A binder for this site had to cover exposed aromatic and aliphatic side chains while also satisfying the charges and backbone groups scattered among them. Burying the first kind pays, but burying the second without a partner is costly. The target was a Hypocreales protein containing a subunit domain of the telomere-capping CST complex.

Target sequence: MSRGPPPSKLCFLSQVPAQKTGVKVRFLGCVTSYDTQTATVHLGHVYPRGTNVLVAVDLHLVLETMKPGMTDVGEWVNVVGYVEDGRVQALMIWSTGPLDVGEYERAVEEAMALG

Starting minibinder, 75 residues: MSRALRSLYIQLNIAGLDEIEAVERAAERVREVLERAGDEDDRRTLRRAIEILERMRRGGIDPADIEELLRVIRR

The predicted pose of the binder on its target:
């Protein structure tokens, strides 16, 4: 039996809006904006090519774990959270460090094809 | 850095280290790479990564530990 919360579903950010409410997802995204009054970040990741999707991520549950700079425009972060009406309630967020986004995209494609 | 460590870096980024079973699988993967590693700097890096993953497995998953793990492997 799994110990702890249910496993998150690996997906591309562009696929998040189509996920049903209640699904736990994990994805990579780049900060495009942050609204401090609502503690909401908008993330983007242009993949596949031509994708024009932004995902709103509510940060209220993770504020105490966040470090300065994670919400700066251009930062790449991993998010684990629950989908609610096309938005995400973040449960975990962490910075990727220097990441070859193209290698990540190929690795996610390979992982999804096996699943 | 070696191809094995570069591959691990990507794998850890997609691994779902938000749950204990994923942490356990990651630790097993790192041990497999360590068994084949000959370079002492790589071996030191892999041992440190195992220590971080074991800390997460025993004490719970903290995003700061995930970030430290990624820094260690990248270096």

Nothing here was measured: the structures and binding outcomes alike are predictions. Every change was made to the binder, and each variant was built on and compared with the current lead, initially the starting design.

The first variant put serine in place of Asp62, which had no steady contact, and alanine in place of Pro63, which rested on the target's Met92. It was a better predicted binder and became the current lead. Both new residues grazed Met92, and Ala63 also brushed the target's Ile93 and Trp94. Alanine may have suited the fourth helix, but neither change was tested alone.

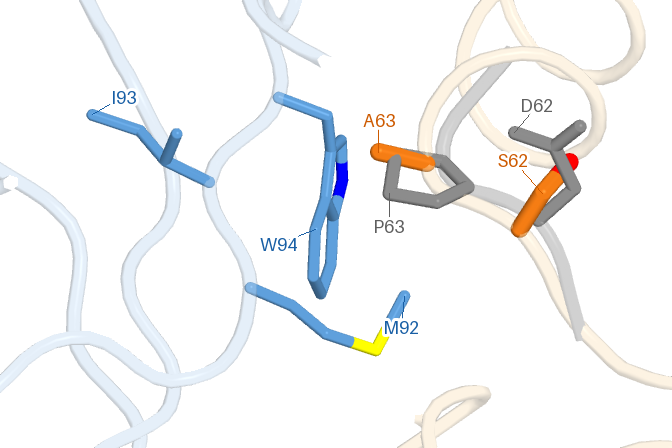
Serine in place of Asp62 and alanine in place of Pro63, with old side chains gray, new ones orange, and the target's Met92, Ile93 and Trp94 blue. These views use one predicted model apiece and draw its polar contacts as dashes; the text follows the consensus of the predictions, so the two can differ.

Next came leucine in place of Ser62 and asparagine in place of Ile14. On the first helix, Ile14 lay against the target's Leu10, Tyr104 and Ala107, its backbone hydrogen-bonded to Arg26. This was a far poorer predicted binder, with no reliable placement on the target. A polar amide probably suited that hydrophobic patch badly, though the leucine may have contributed.

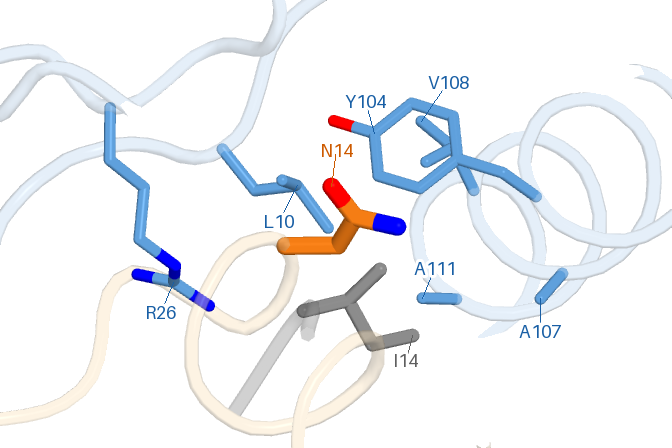
Asparagine in place of Ile14, overlaid on the earlier pose near the target's Leu10, Tyr104 and Ala107.

Valine was tried in place of Glu67, which paired with the target's Lys67, leaned on Trp94 and hydrogen-bonded to the Ser95 backbone. The result was a poorer predicted binder. Valine only skimmed Trp94 and Ser95, and losing both polar interactions likely explained the decline.

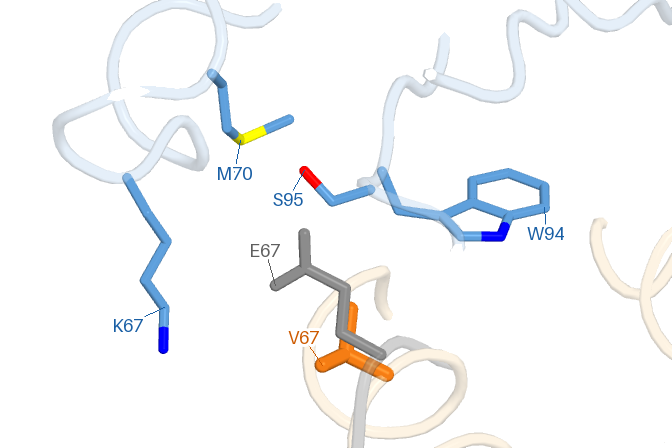
Valine in place of Glu67, beside the target's Lys67, Trp94 and Ser95.

Glycine in place of Arg75 altered the binder's C-terminal residue, which had no lasting target contact. A better predicted binder, this became the current lead. Glycine made no steady contact either, although neighbouring Arg74 gained a hydrogen bond to the target's Thr96 backbone, so the benefit may have been indirect.

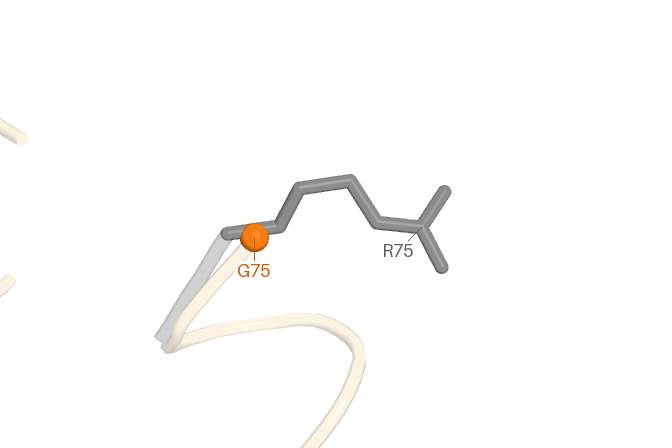
Glycine in place of Arg75, with no target residue near enough to draw.

Glutamine then went in place of Arg6, the salt-bridge partner of the target's Glu103. Predicted binding was about the same, and the current lead stayed. Glutamine found no steady partner, suggesting that the bridge contributed little.

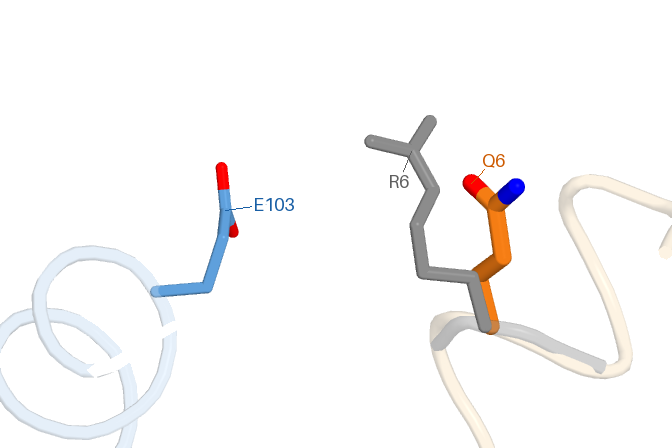
Glutamine in place of Arg6, near the target's Glu103.

Another variant combined methionine in place of Ile14, on the hydrophobic patch, with lysine in place of Ala15 and tyrosine in place of Asp18. Ala15 grazed the target's Arg26, while the loop residue Asp18 engaged the target's Ser8, Lys24 and Val80. The combination was a much poorer predicted binder, lacking a convincing pose. Lysine may have repelled Arg26, and tyrosine could not replace the salt bridge to Lys24.

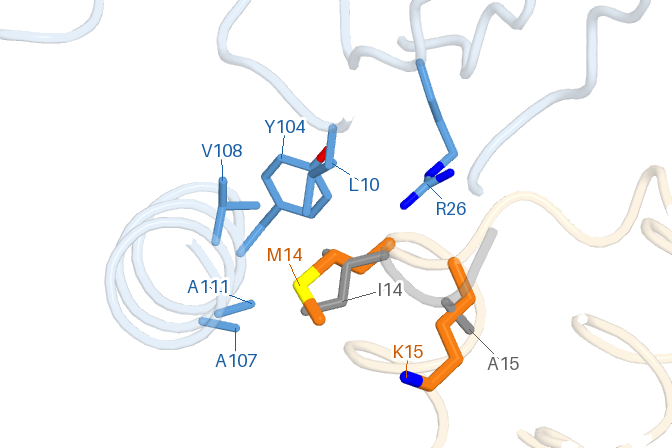
Methionine in place of Ile14 and lysine in place of Ala15, near the target's Leu10, Arg26 and Tyr104.

Tyrosine in place of Ile14 and glutamate in place of Asp18 revisited those contacts, alongside valine in place of Ile20, which had no steady partner. This proved a better predicted binder, and all three changes were carried forward. Tyr14 kept isoleucine's contacts and added the target's Val108 and Ala111. Glu18 retained the hydrogen bond to the target's Ser8, while the binder's Glu19 took over the bridge to Lys24. The ring's wider coverage plausibly helped, though its effect was not isolated.

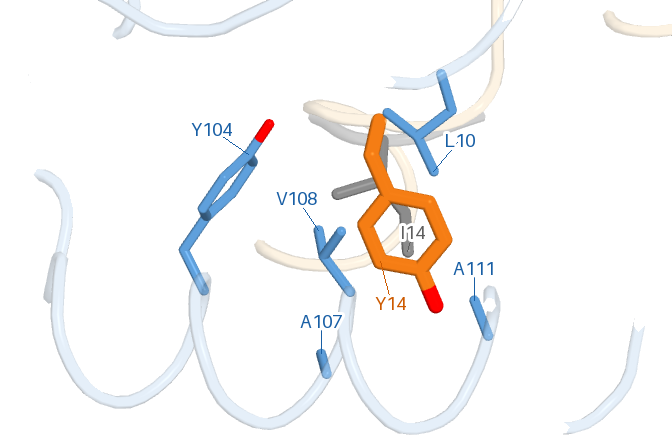
Tyrosine in place of Ile14, with the target's Leu10, Tyr104, Ala107, Val108 and Ala111.

Glutamine in place of Asn13 came with asparagine in place of Ile66. Asn13 hydrogen-bonded to the target's Asn78 amid Thr96, Leu99 and Tyr104, and Ile66 sat on the target's Trp94. The pair gave a better predicted binder and a new current lead. Both positions kept their contacts, and Gln13, perhaps through its extra reach, added a hydrogen bond to the Thr96 backbone. The binder's Glu18 also gained bonds to the target's Lys24 and Ser8 backbone, and the binder's Ala63 settled against Trp94.

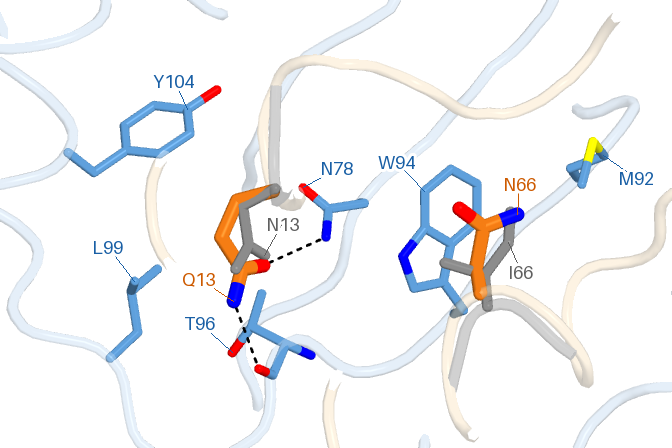
Glutamine in place of Asn13 and asparagine in place of Ile66, near the target's Asn78, Trp94 and Thr96.

The fourth helix then received isoleucine in place of Ala63, glutamine in place of Asn66 and phenylalanine in place of Leu70. The first two positions touched the target's Trp94, and the third its Thr96. This was a far poorer predicted binder that could not be placed confidently. Three larger side chains may have overcrowded this face.

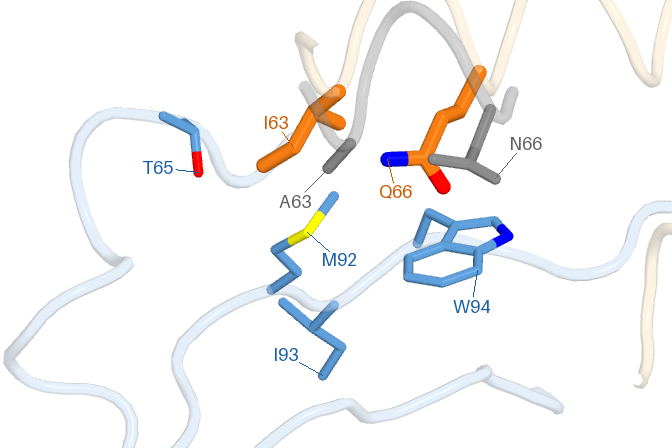
Isoleucine in place of Ala63 and glutamine in place of Asn66, overlaid on the earlier pose by the target's Met92 and Trp94.

Lysine in place of Ile10 was joined by histidine in place of Tyr14 and leucine in place of Glu21. Ile10 lay against the target's Glu103 and Tyr104, Tyr14 covered the hydrophobic patch, and Glu21 had no steady contact. Predicted binding was much poorer, and no dependable pose emerged. More polar side chains around Tyr104 were one possible cause.

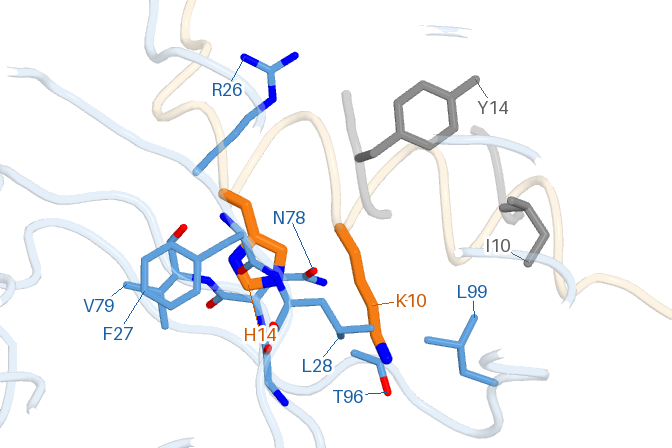
Histidine in place of Tyr14 and lysine in place of Ile10, overlaid on the earlier pose with the target's Arg26, Asn78 and Leu99.

Glutamate in place of Gln13 and serine in place of Ala63 altered, respectively, a hydrogen-bond partner of the target's Asn78 and Thr96 and a contact with its Trp94. They made a far poorer predicted binder with an uncertain placement. Charged glutamate cannot donate hydrogen bonds as glutamine does, which may have mattered, as might serine's polarity.

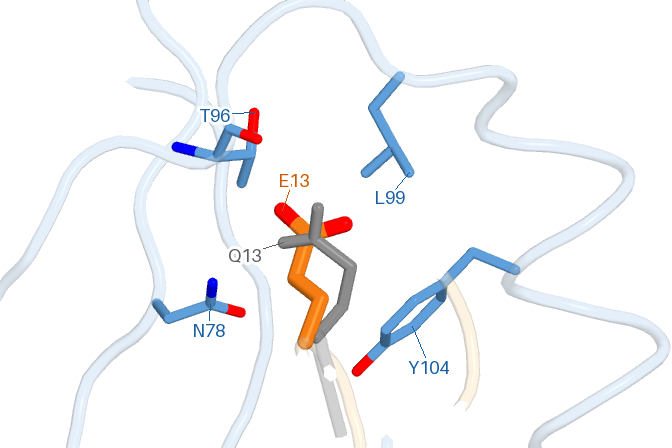
Glutamate in place of Gln13, overlaid on the earlier pose among the target's Asn78, Thr96, Leu99 and Tyr104.

Threonine in place of the same Gln13 was paired with valine in place of Gly16, a loop residue brushing the target's Arg26 and Trp94. The variant was a much poorer predicted binder, without a trustworthy pose. Threonine may have been too short for glutamine's bonds, or valine may have strained the loop.

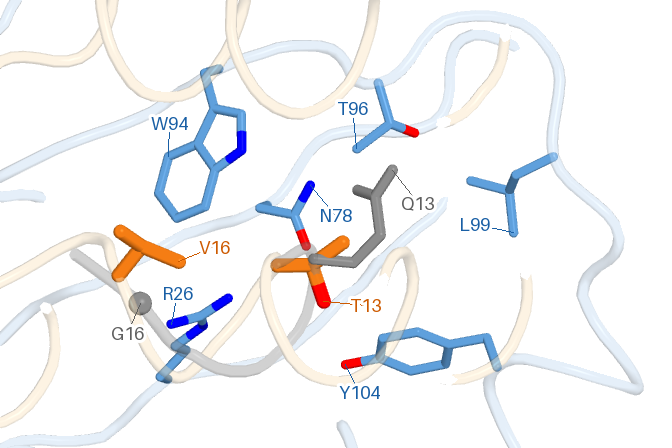
Threonine in place of Gln13 and valine in place of Gly16, near the target's Arg26, Asn78, Trp94 and Thr96.

Isoleucine in place of Ala63, against the target's Trp94, was then tested alone. It produced a far poorer predicted binder with no clear docking position. The branched side chain probably needed more room than alanine or the original proline.

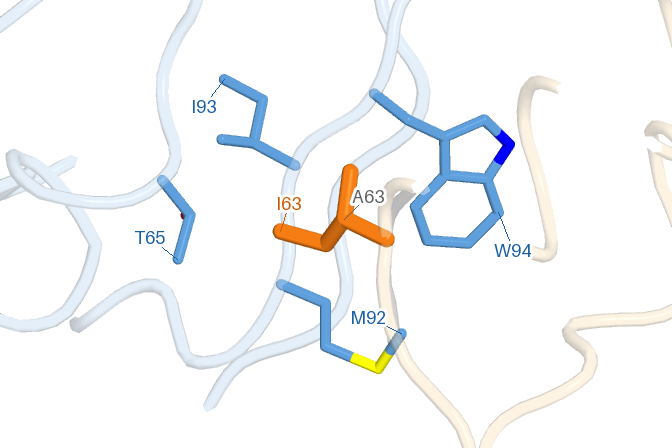
Isoleucine in place of Ala63, overlaid on the earlier pose beside the target's Met92, Ile93 and Trp94.

On the second helix, phenylalanine went in place of Glu21, which lacked a steady partner. This was a much poorer predicted binder. Phenylalanine made no lasting contact either, but the first helix's contacts shifted: Tyr9 lost the target's Pro98 while gaining Gly97 and Leu99, and Ile10 lost the target's Tyr104. Contacts at position 21 itself did not explain the result.

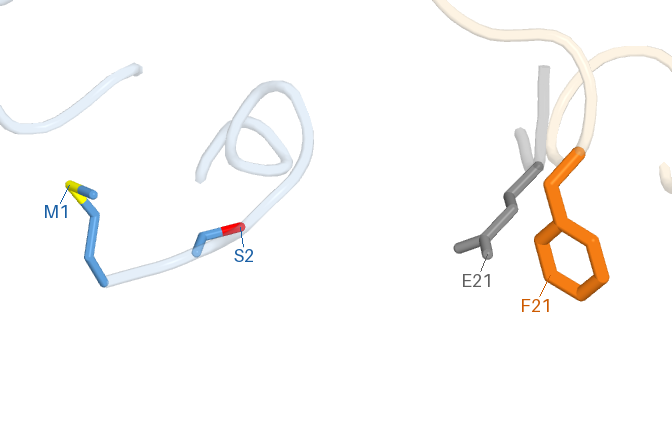
Phenylalanine in place of Glu21, with the target's Met1 and Ser2.

Aspartate in place of Glu21 shortened that same unpartnered side chain. It was a comparable predicted binder and was not adopted. Aspartate just reached the target's Ser2, and keeping the negative charge may have made it tolerable.

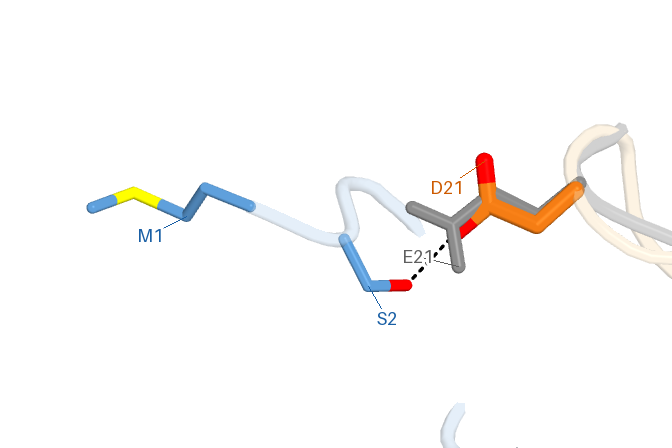
Aspartate in place of Glu21, with the target's Met1 and Ser2.

Serine was put in place of Glu18, which hydrogen-bonded to the target's Ser8 and formed a salt bridge with Lys24. A far poorer predicted binder resulted, with no credible pose. Short and neutral, serine presumably could not serve both partners as aspartate and glutamate had.

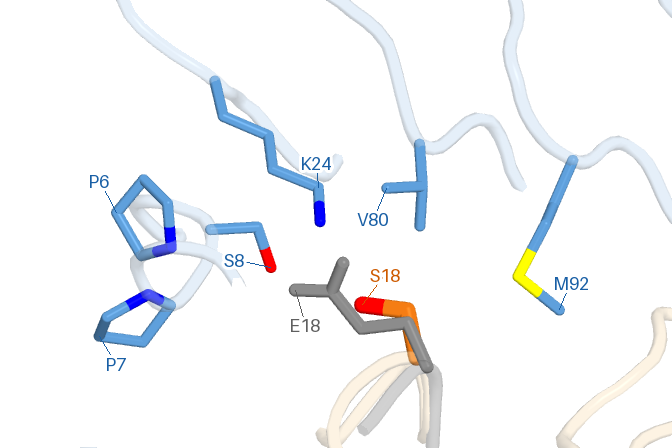
Serine in place of Glu18, near the target's Ser8 and Lys24.

Phenylalanine in place of Tyr14, leucine in place of Ala15 and phenylalanine in place of Leu70 changed the residues facing the target's hydrophobic patch, Arg26 and Thr96, respectively. Together they were a much poorer predicted binder, and the pose was unresolved. Added bulk at 15 or 70 could have been responsible, as could the missing hydroxyl.

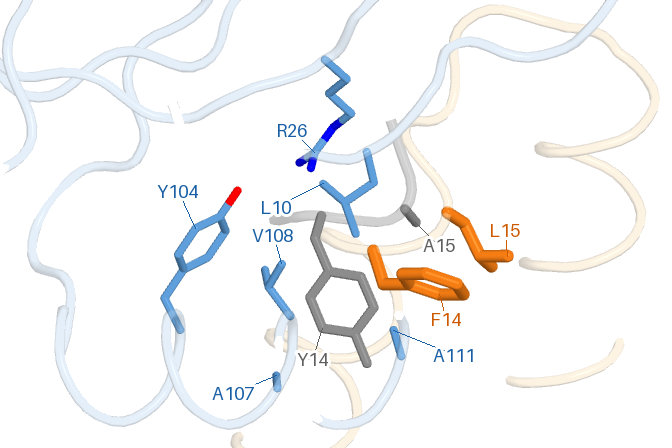
Phenylalanine in place of Tyr14 and leucine in place of Ala15, near the target's Leu10, Arg26 and Tyr104.

Tyrosine in place of Arg6 and leucine in place of Glu67 replaced the salt-bridge partners of the target's Glu103 and Lys67. This was a far poorer predicted binder that found no reliable placement. The earlier single changes pointed to losing Glu67 as the likelier cause, although tyrosine's bulk may have added to it.

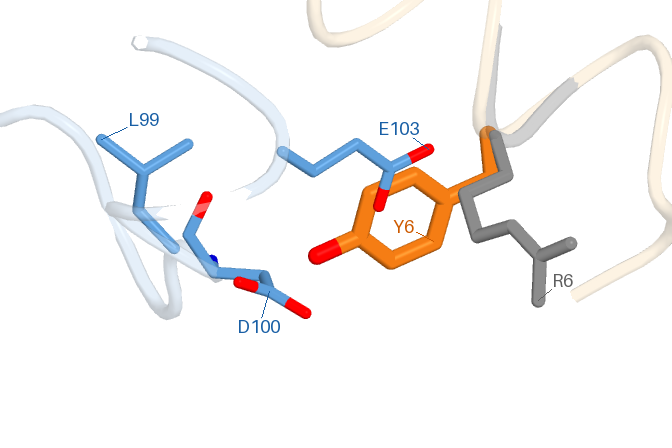
Tyrosine in place of Arg6, overlaid on the earlier pose near the target's Leu99, Asp100 and Glu103.

The best design overall carried Gln13, Tyr14, Glu18, Val20, Ser62, Ala63, Asn66 and Gly75. It was a far better predicted binder than the start, with a confidently modelled interface.

Final sequence: MSRALRSLYIQLQYAGLEEVEAVERAAERVREVLERAGDEDDRRTLRRAIEILERMRRGGISAADNEELLRVIRG

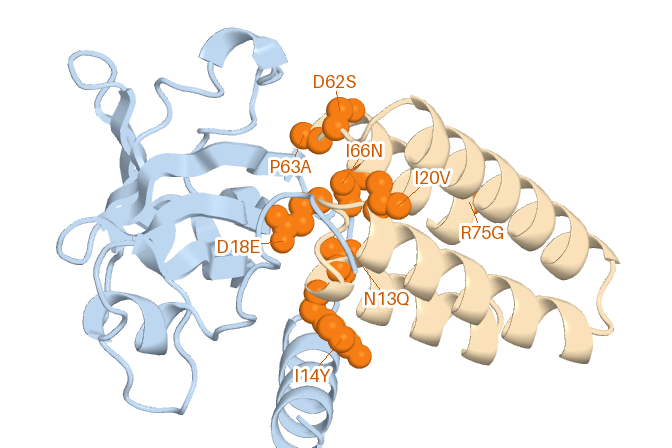
The whole final complex, with the target pale blue, the binder pale orange, and side chains differing from the start as orange spheres.

On the binder's first helix, the predictions favored designs with tyrosine at 14, spread across the target's hydrophobic patch, and a neutral amide at 13 reaching the target's Asn78 and Thr96, with the binder's Tyr9 and Ile10 alongside. In the following loop, they favored an acidic residue at 18 for the target's Ser8 and Lys24. On the fourth helix, they favored a small alanine at 63 against the target's Trp94, and glutamate at 67 for the target's Lys67 and Ser95.

The clearest things to avoid were branched bulk at 63, loss of the acid at 18 or 67, and phenylalanine at 21. Smaller polar residues at 14 and larger residues at 15, 16 or 70 also looked unfavorable, but appeared only alongside other changes.